Student: A bulky tryptophan stands out on one helix of this site, amid acidic side chains and a few aliphatic ones. The target is a DUF7344 domain-containing protein from Haloprofundus, and the binder is a nanobody.

Target sequence: MTHDDTRTTEAIPPRVQLNGVFVTLASTTRRWLLLDLIERSPREERTVSEELAAVWGVDRGRVQTQLRHVHLPKLVAAGYVQWDETTGEIRRGPALSEVEPVLQLLDDNADSLPGRWP

Starting binder: QVQLAESGGGLVQPGGSLRLSCSASGGNYRFGYWGWYRQAPGKQRELVASIYRVLGGATNYADSVKGRFTISRDNVEKRVYLEMNNLKPEDTAVYYCNARRFSTDYWGQGTQVTVSS

Structure prediction before any mutation:
């Protein structure tokens, strides 16, 4: 017997599923970027790479490579980010508002989290 | 409930300096954005300087204050500062602290800065 769609799908659309949210948030880079986009959009990819590199004290080129090939594709696939690969423009995606309550819950309780937040 | 409190305003002669401070109390202190705004009588409130939590504390300044004013923040104490140097009579205004958390803005009650001979 397959799962009943009325019990599983109607209550939680795929892009709002909690497992997917936590997979997306399992990266410090993605948490910082989503927090940034909530406050200001659009952003420019090179500028974001420079700022992230400064925050972590690492090479900008390495950050930009990871951003372009790992993080932005994941965020775009989840609908949290819209990214124009040609211009380097990064904007809020249509689903960003759905992850915002989770980010706010974690941010409100950051002192109870293990390690550093975000 | 988050409350913002400004301090450091006052009367100063042209060419003088002041340091404004703003602190947050009564709630969640993790703001993504801090801003200083000012409003002179009969004019609209205008952005003076802003600073973001993310990405190295990126800053922005109004053209009229660039090079004279510096915004900074203290993440440990949940404070933001505005260092104002080479003050001019046109800087006379009530200065307001603004902090933003997600989609919510918080405002202080303002501190008067008067630059007069």
């Amino acid at each position: 017997m397959t799962h009943d769609d009325t019990r599983t799908t109607e209550a939680i659309p795929p892009r709002v599923q909690l497992n997917g949210v936590f997979v997306t948030l399992a990266s410090t880079t993605r948490r910082w970027l989503l927090l940034d986009l909530i406050e200001r959009s659009p952003r420019e990819e090179r500028t974001v790479s420079e700022e992230l590199a400064a925050v972590w004290g690492v090479d900008r080129g390495r950050v930009q490579t990871q951003l372009r090939h790992v993080h932005l594709p994941k965020l775009v696939a989840a609908g949290y980010v819209q990214w124009d690969e040609t211009t380097g423009e990064i904007r809020r995606g249509p689903a960003l508002s759905e992850v915002e309550p989770v980010l706010q819950l974690l941010d409100d309780n950051a002192d109870s989290l293990p390690g550093r937040w975000p | 409930q988050v409350q913002l409190a400004e301090s450091g305003g006052g009367l100063v002669q042209p060419g003088g300096s002041l340091r404004l401070s703003c602190s947050a109390s009564g709630g969640n202190y993790r703001f993504g954005y801090w801003g200083w705004y000012r409003q002179a009588p009969g004019k609209q409130r205008e952005l003076v300087a802003s600073i973001y939590r993310v990405l190295g504390g990126a800053t922005n300044y109004a053209d009229s204050v660039k090079g004279r004013f510096t915004i900074s923040r203290d993440n440990v104490e949940k404070r933001v500062y505005l260092e104002m140097n080479n003050l001019k009579p046109e800087d006379t205004a009530v200065y307001y602290c603004n902090a933003r958390r997600f989609s919510t803005d918080y405002w202080g009650q303002g501190t008067q800065v008067t630059v007069s001979s």

Tutor: Every structure and every effect on binding here is computed, not measured. Numbering runs sequentially along each chain, not by an antibody scheme. Swaps are always in the binder, and each round is compared with the running best, initially the starting design.

Student: Round 1 is A58H+R101P, in CDR2 and CDR3. The start has no reliable placement on the target, so the old contacts are unknown. Would this variant be expected to lose grip?

Tutor: Yes, its predicted grip loosens. Its placement is uncertain too. Proline may restrict CDR3, but the swaps can't be judged separately.

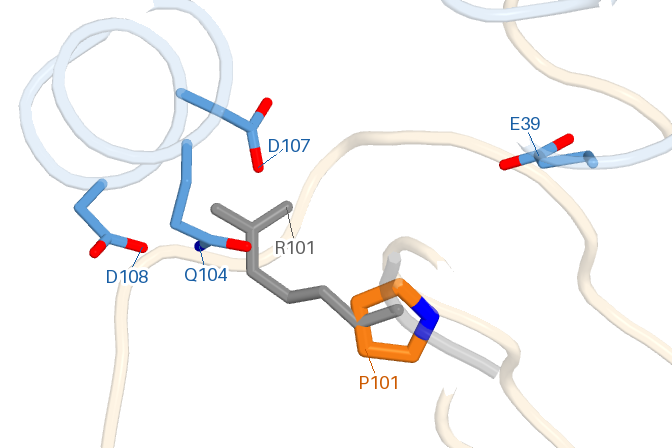
R101P near target E39, Q104, D107 and D108, with the old side chain gray, the new one orange and target residues blue. Here and below, any dashes link polar atoms that lie close in one sampled model; the discussion ignores those that don't recur across predictions.

Student: Round 2 is G32K in CDR1, again with no known contacts. Does it bring stronger predicted binding than the running best?

Tutor: No, modelled binding weakens. The binder still finds no definite position, so contacts can't explain why a positive charge fails beside an acidic site.

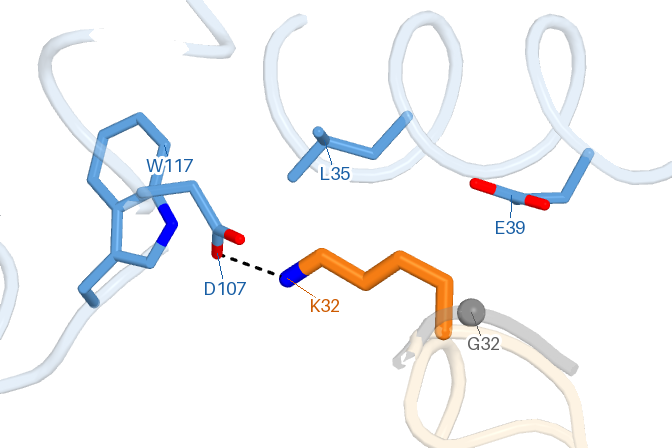
G32K with target L35, E39, D107 and W117.

Student: Does R100K, at a CDR3 arginine with no assigned partner, improve binding in round 3?

Tutor: No, it's predicted to be roughly neutral and isn't kept. Lysine preserves the charge, which may be why, though the pose remains unsettled.

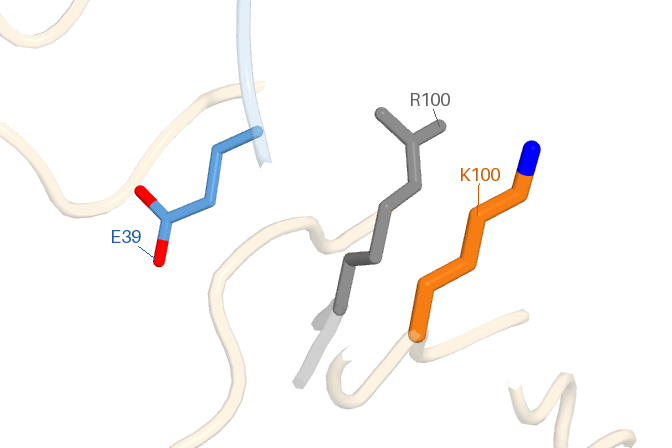
R100K with target E39.

Student: Round 4 is N28G+R101L, in CDR1 and CDR3, with the old contacts unknown. Would it lose grip?

Tutor: Yes, the computed grip loosens. There is no dependable pose to interpret, and either swap could be responsible.

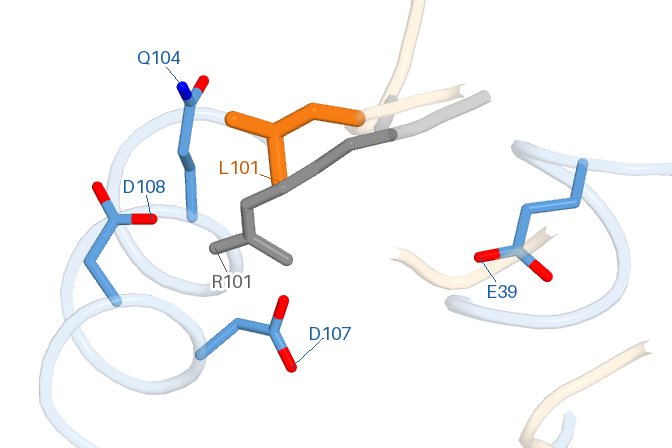
R101L with target E39, Q104, D107 and D108.

Student: Round 5, S103I, replaces a CDR3 serine whose partners are also unknown. Does stronger binding result?

Tutor: No, predicted binding weakens, and the start remains the running best. The placement is too uncertain to show why.

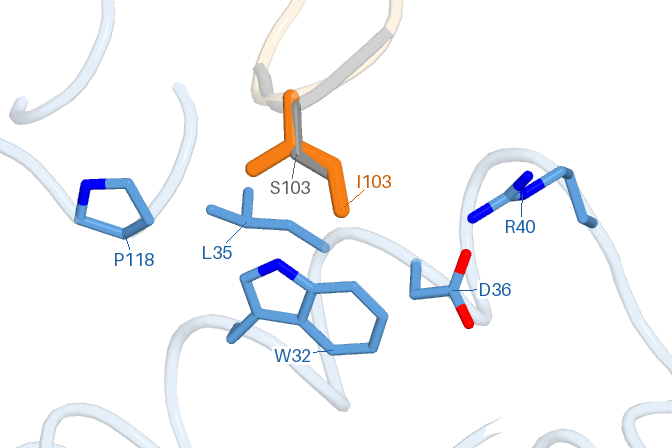
S103I, with the old binder laid onto the new pose, near target W32, L35, D36 and R40.

Student: Round 6 changes that unplaced CDR3 arginine at 101 alone. Does R101N improve binding?

Tutor: Yes, in the prediction, and it becomes the running best. The binder now has a defined pose, with its N101 grazing target Q104, D107 and D108. A compact amide may fit this polar patch more easily than arginine, though such light contacts hardly explain the gain.

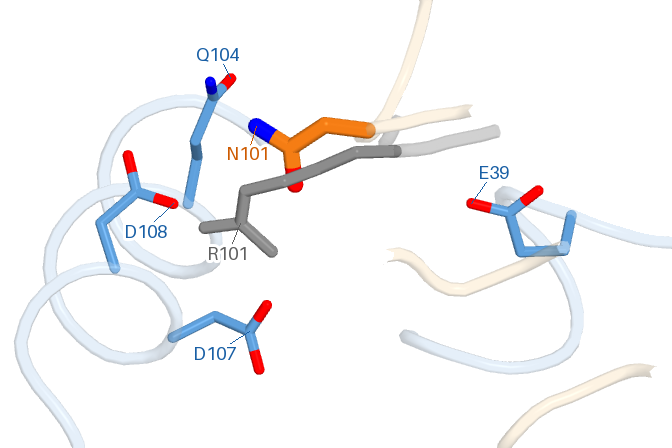
R101N with target E39, Q104, D107 and D108.

Student: Round 7 is F102L. Binder F102, in CDR3, nestles against target L35, I38, E100, L103, Q104 and D107. Would the variant lose grip?

Tutor: Yes, its predicted grip loosens sharply, and the pose becomes uncertain. Leucine is also hydrophobic, but probably can't fill the space between these helices as the broad ring does.

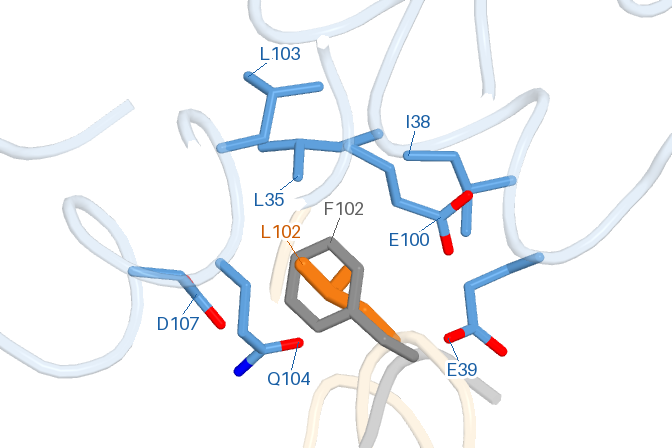
F102L with target L35, I38, E100, L103, Q104 and D107.

Student: In CDR2, binder L55 lies against target W32, D36, E51 and L52. Does L55F, in round 8, bind more strongly than the running best?

Tutor: No, computed binding is about level, so leucine stays. Phenylalanine meets the same residues, suggesting that there is room for a ring but no reward for one.

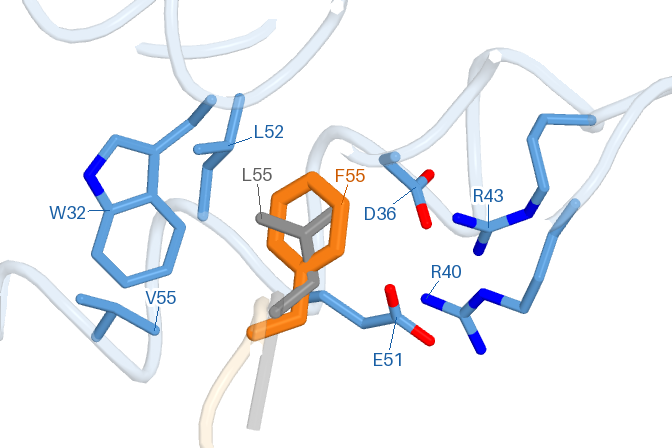
L55F with target W32, D36, E51 and L52.

Student: Round 9 is T104S, at a CDR3 threonine with no lasting target contact. Does it improve binding?

Tutor: No, it makes predicted binding far worse, and the binder loses its defined placement. Contacts don't explain this. Threonine's branching might support the loop's shape in this particular sequence.

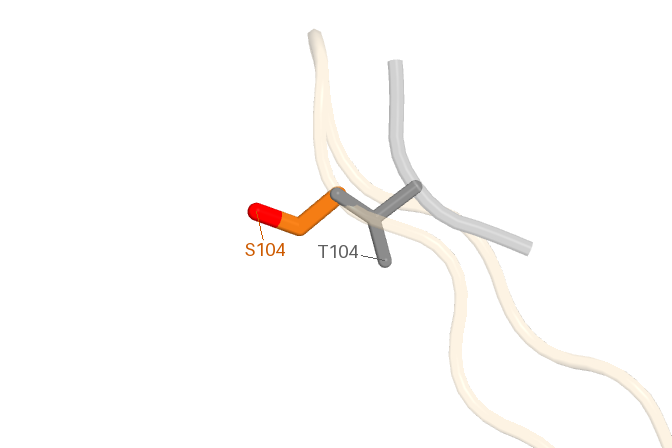
T104S, with no target residue close enough to draw.

Student: Binder G32 only brushes target E39. If G32I were made, as in round 10, would it lose grip?

Tutor: Yes, the modelled grip loosens greatly, leaving no trustworthy pose. Isoleucine branches right beside the backbone and may crowd this spot or distort CDR1.

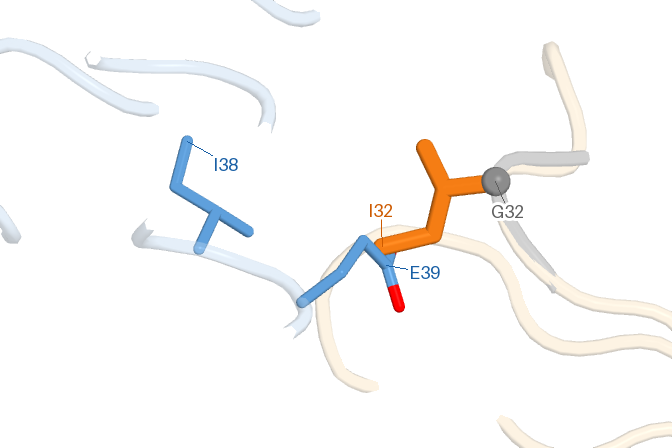
G32I, laid onto the earlier design's pose, with target I38 and E39.

Student: Round 11 is R30Y. Binder R30, in CDR1, rests against target D107 and A110. Does the swap strengthen binding?

Tutor: No, predicted binding is far weaker, with no clear placement. Losing a flexible, positive side chain beside an aspartate is a plausible cause.

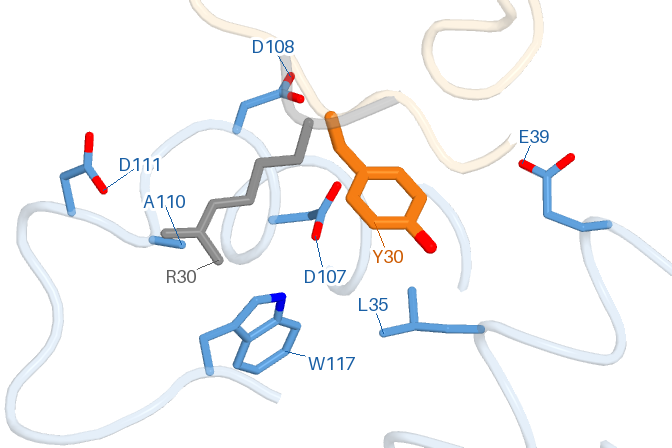
R30Y, laid onto the earlier design's pose, with target D107, D108, A110 and W117.

Student: Round 12 is Y52E+L55R, both in CDR2. Binder Y52 leans on target E39 and R40, and binder L55 on target W32, D36, E51 and L52. Does the pair improve binding?

Tutor: No, it makes computed binding much worse, and the pose is no longer reliable. Glutamate removes a ring and may repel target E39, but the new arginine could also contribute.

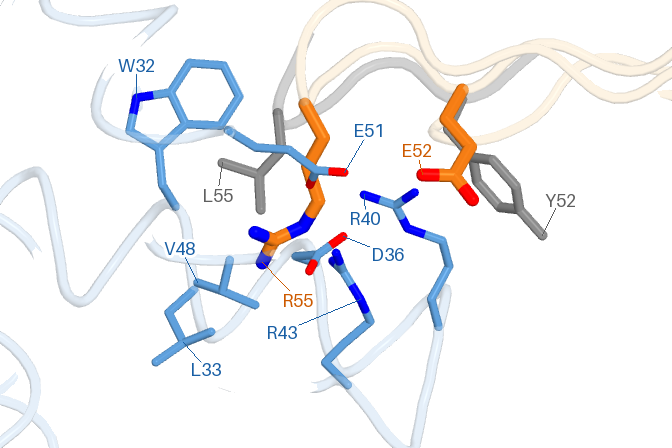
Y52E+L55R, laid onto the earlier design's pose, with target W32, D36, R40 and E51.

Student: Round 13 is G32L+N101Y. The glycine skims target E39, and the asparagine skims target Q104, D107 and D108. Would this variant lose grip?

Tutor: No, its predicted grip tightens, and both swaps enter the running best. Binder L32 presses against target E39. Binder Y101 lies along target Q104, D107 and D108, hydrogen bonding to the aspartates. Elsewhere, binder R30 gains a salt bridge to target D107 while leaving target A110, binder Y33 meets target E39, and binder Y29 parts from target D108.

Tyrosine probably suits the patch by combining a broad surface with a hydrogen bond donor. Leucine branches farther out than isoleucine, which may make it easier to accommodate, but neither swap can take the credit alone.

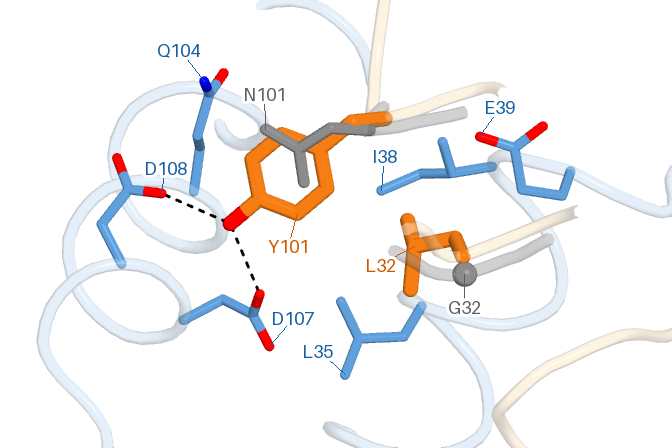
G32L+N101Y with target I38, E39, Q104, D107 and D108.

Student: Round 14 tries T104S in this new background, where the threonine still has no persistent target contact. Does it bind more strongly than the running best?

Tutor: Yes, stronger binding is predicted, and the swap is kept. Serine has no steady contact either, but binder R100 gains a salt bridge to target E39, perhaps through an adjustment of CDR3. The same swap is very costly in round 9, so its effect appears to depend on the residues around it.

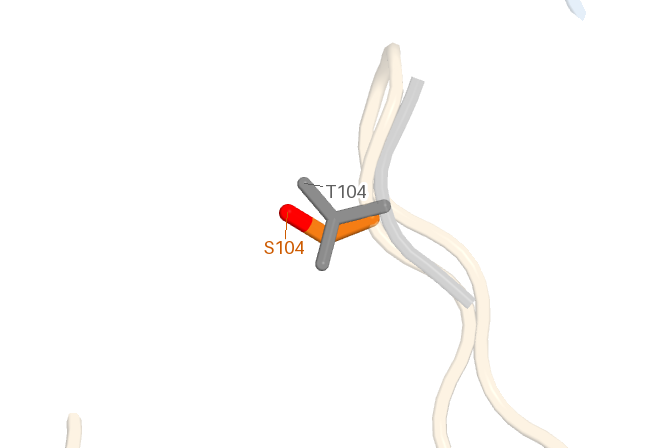
T104S, with no target residue near enough to show.

Student: Round 15 is L55G, removing the side chain that sits against target W32, D36, E51 and L52. Does it improve binding?

Tutor: Yes, modelled binding improves, and glycine is carried forward. Binder G55 only lightly touches target W32, R40 and E51, while binder Y101 adds a hydrogen bond to the backbone of target D108. Since phenylalanine brings no gain, bulk here seems dispensable, and removing it may let the binder settle better elsewhere.

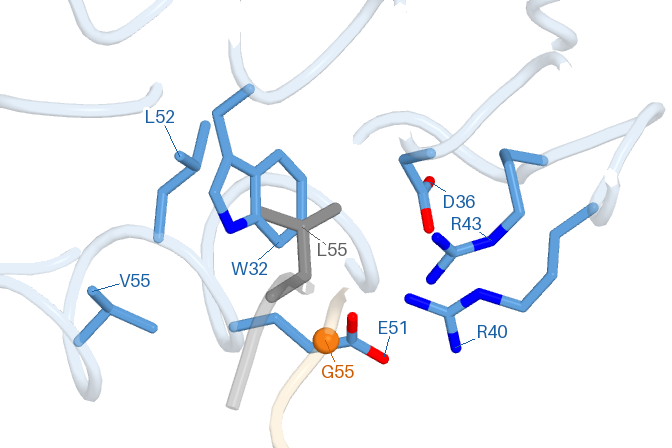
L55G with target W32, D36, R40, E51 and L52.

Student: Binder R30 now forms a salt bridge with target D107 and a hydrogen bond to its backbone. Would R30F, in round 16, lose grip?

Tutor: Yes, the expected grip is far looser, and the placement becomes doubtful. A phenylalanine side chain can make neither interaction. Together with R30Y, this suggests that a ring can't stand in for arginine's charge and hydrogen bonding.

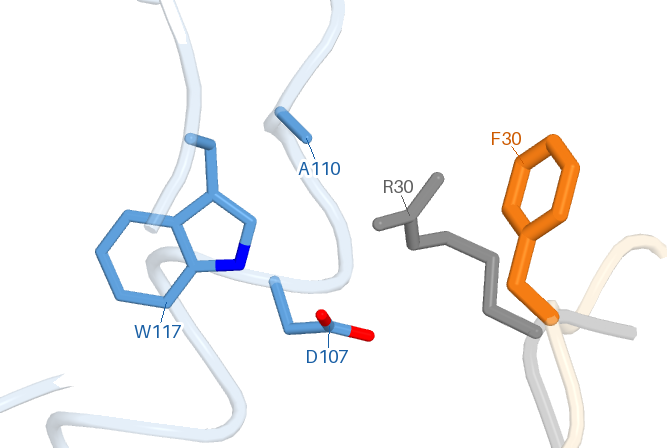
R30F, laid onto the earlier design's pose, with target D107, A110 and W117.

Student: Round 17 is Y52S+F102L. The tyrosine contacts target E39 and R40, and the phenylalanine contacts target L35, I38, L103, Q104 and D107. Does stronger binding result?

Tutor: No, predicted binding falls steeply, with no settled pose. F102L alone is very damaging in round 7 and might account for this, so the cost of Y52S is unknown.

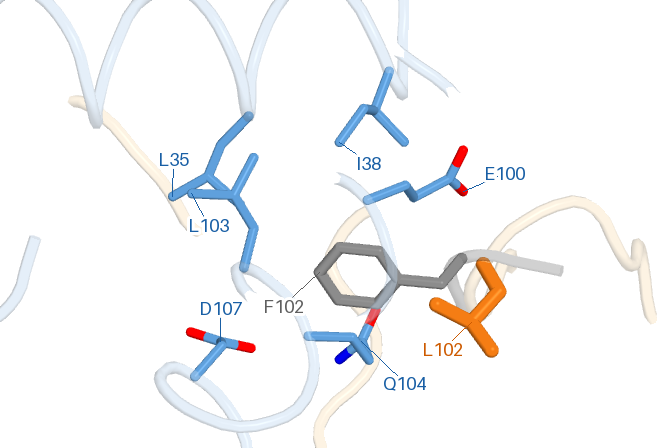
F102L with target L35, I38, L103, Q104 and D107.

Student: In CDR2, binder V54 sits against target W32, L35 and D36. Does V54N improve binding in round 18?

Tutor: No, it's computed to be roughly neutral, so valine stays. Asparagine keeps only the contact with target D36, suggesting that valine's hydrophobic contacts add little or that the amide compensates.

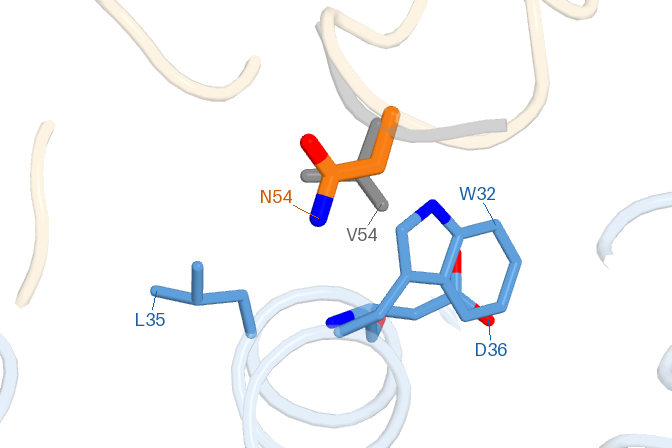
V54N with target W32, L35 and D36.

Student: Which design is best overall?

Tutor: The one from round 15, which is G32L+L55G+R101Y+T104S relative to the start. It is predicted to bind far better than the start, with a confidently modelled interface.

Final binder: QVQLAESGGGLVQPGGSLRLSCSASGGNYRFLYWGWYRQAPGKQRELVASIYRVGGGATNYADSVKGRFTISRDNVEKRVYLEMNNLKPEDTAVYYCNARYFSSDYWGQGTQVTVSS

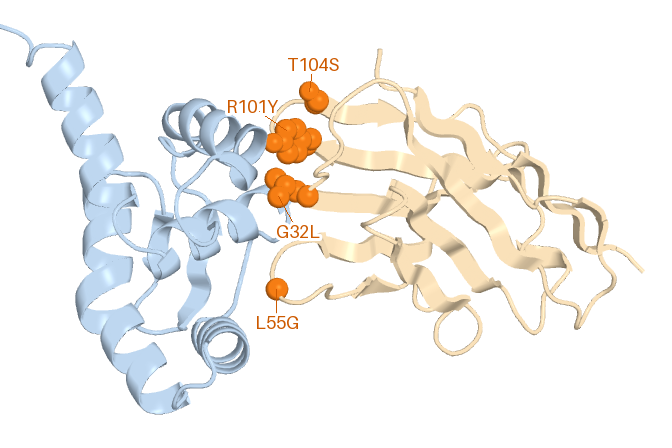
The whole final complex, with the target pale blue, the binder pale orange and side chains that differ from the start as orange spheres.

Student: What does this target want from a binder?

Tutor: The predictions favor aromatic rings in CDR3 surrounded by positive charges. Binder F102 covers target L35, I38 and L103, while binder Y101 lies against target Q104 and hydrogen bonds to target D107 and D108. Binder R30 and R53 form salt bridges with target D107, as binder R100 does with target E39. Binder Y33 and Y52 also rest on that glutamate, and binder L32 ends up against target I38, though their individual contributions aren't isolated.

Beside target W32, the predictions favor glycine at binder position 55 and accept valine or asparagine at 54. They favor serine at binder position 104 only with G32L+N101Y in place. They argue against shrinking binder F102 to leucine, replacing binder R30 with a ring and, in the backgrounds tried, putting lysine or isoleucine at binder position 32. Replacing binder Y52 also looks risky, although that evidence comes only from paired swaps.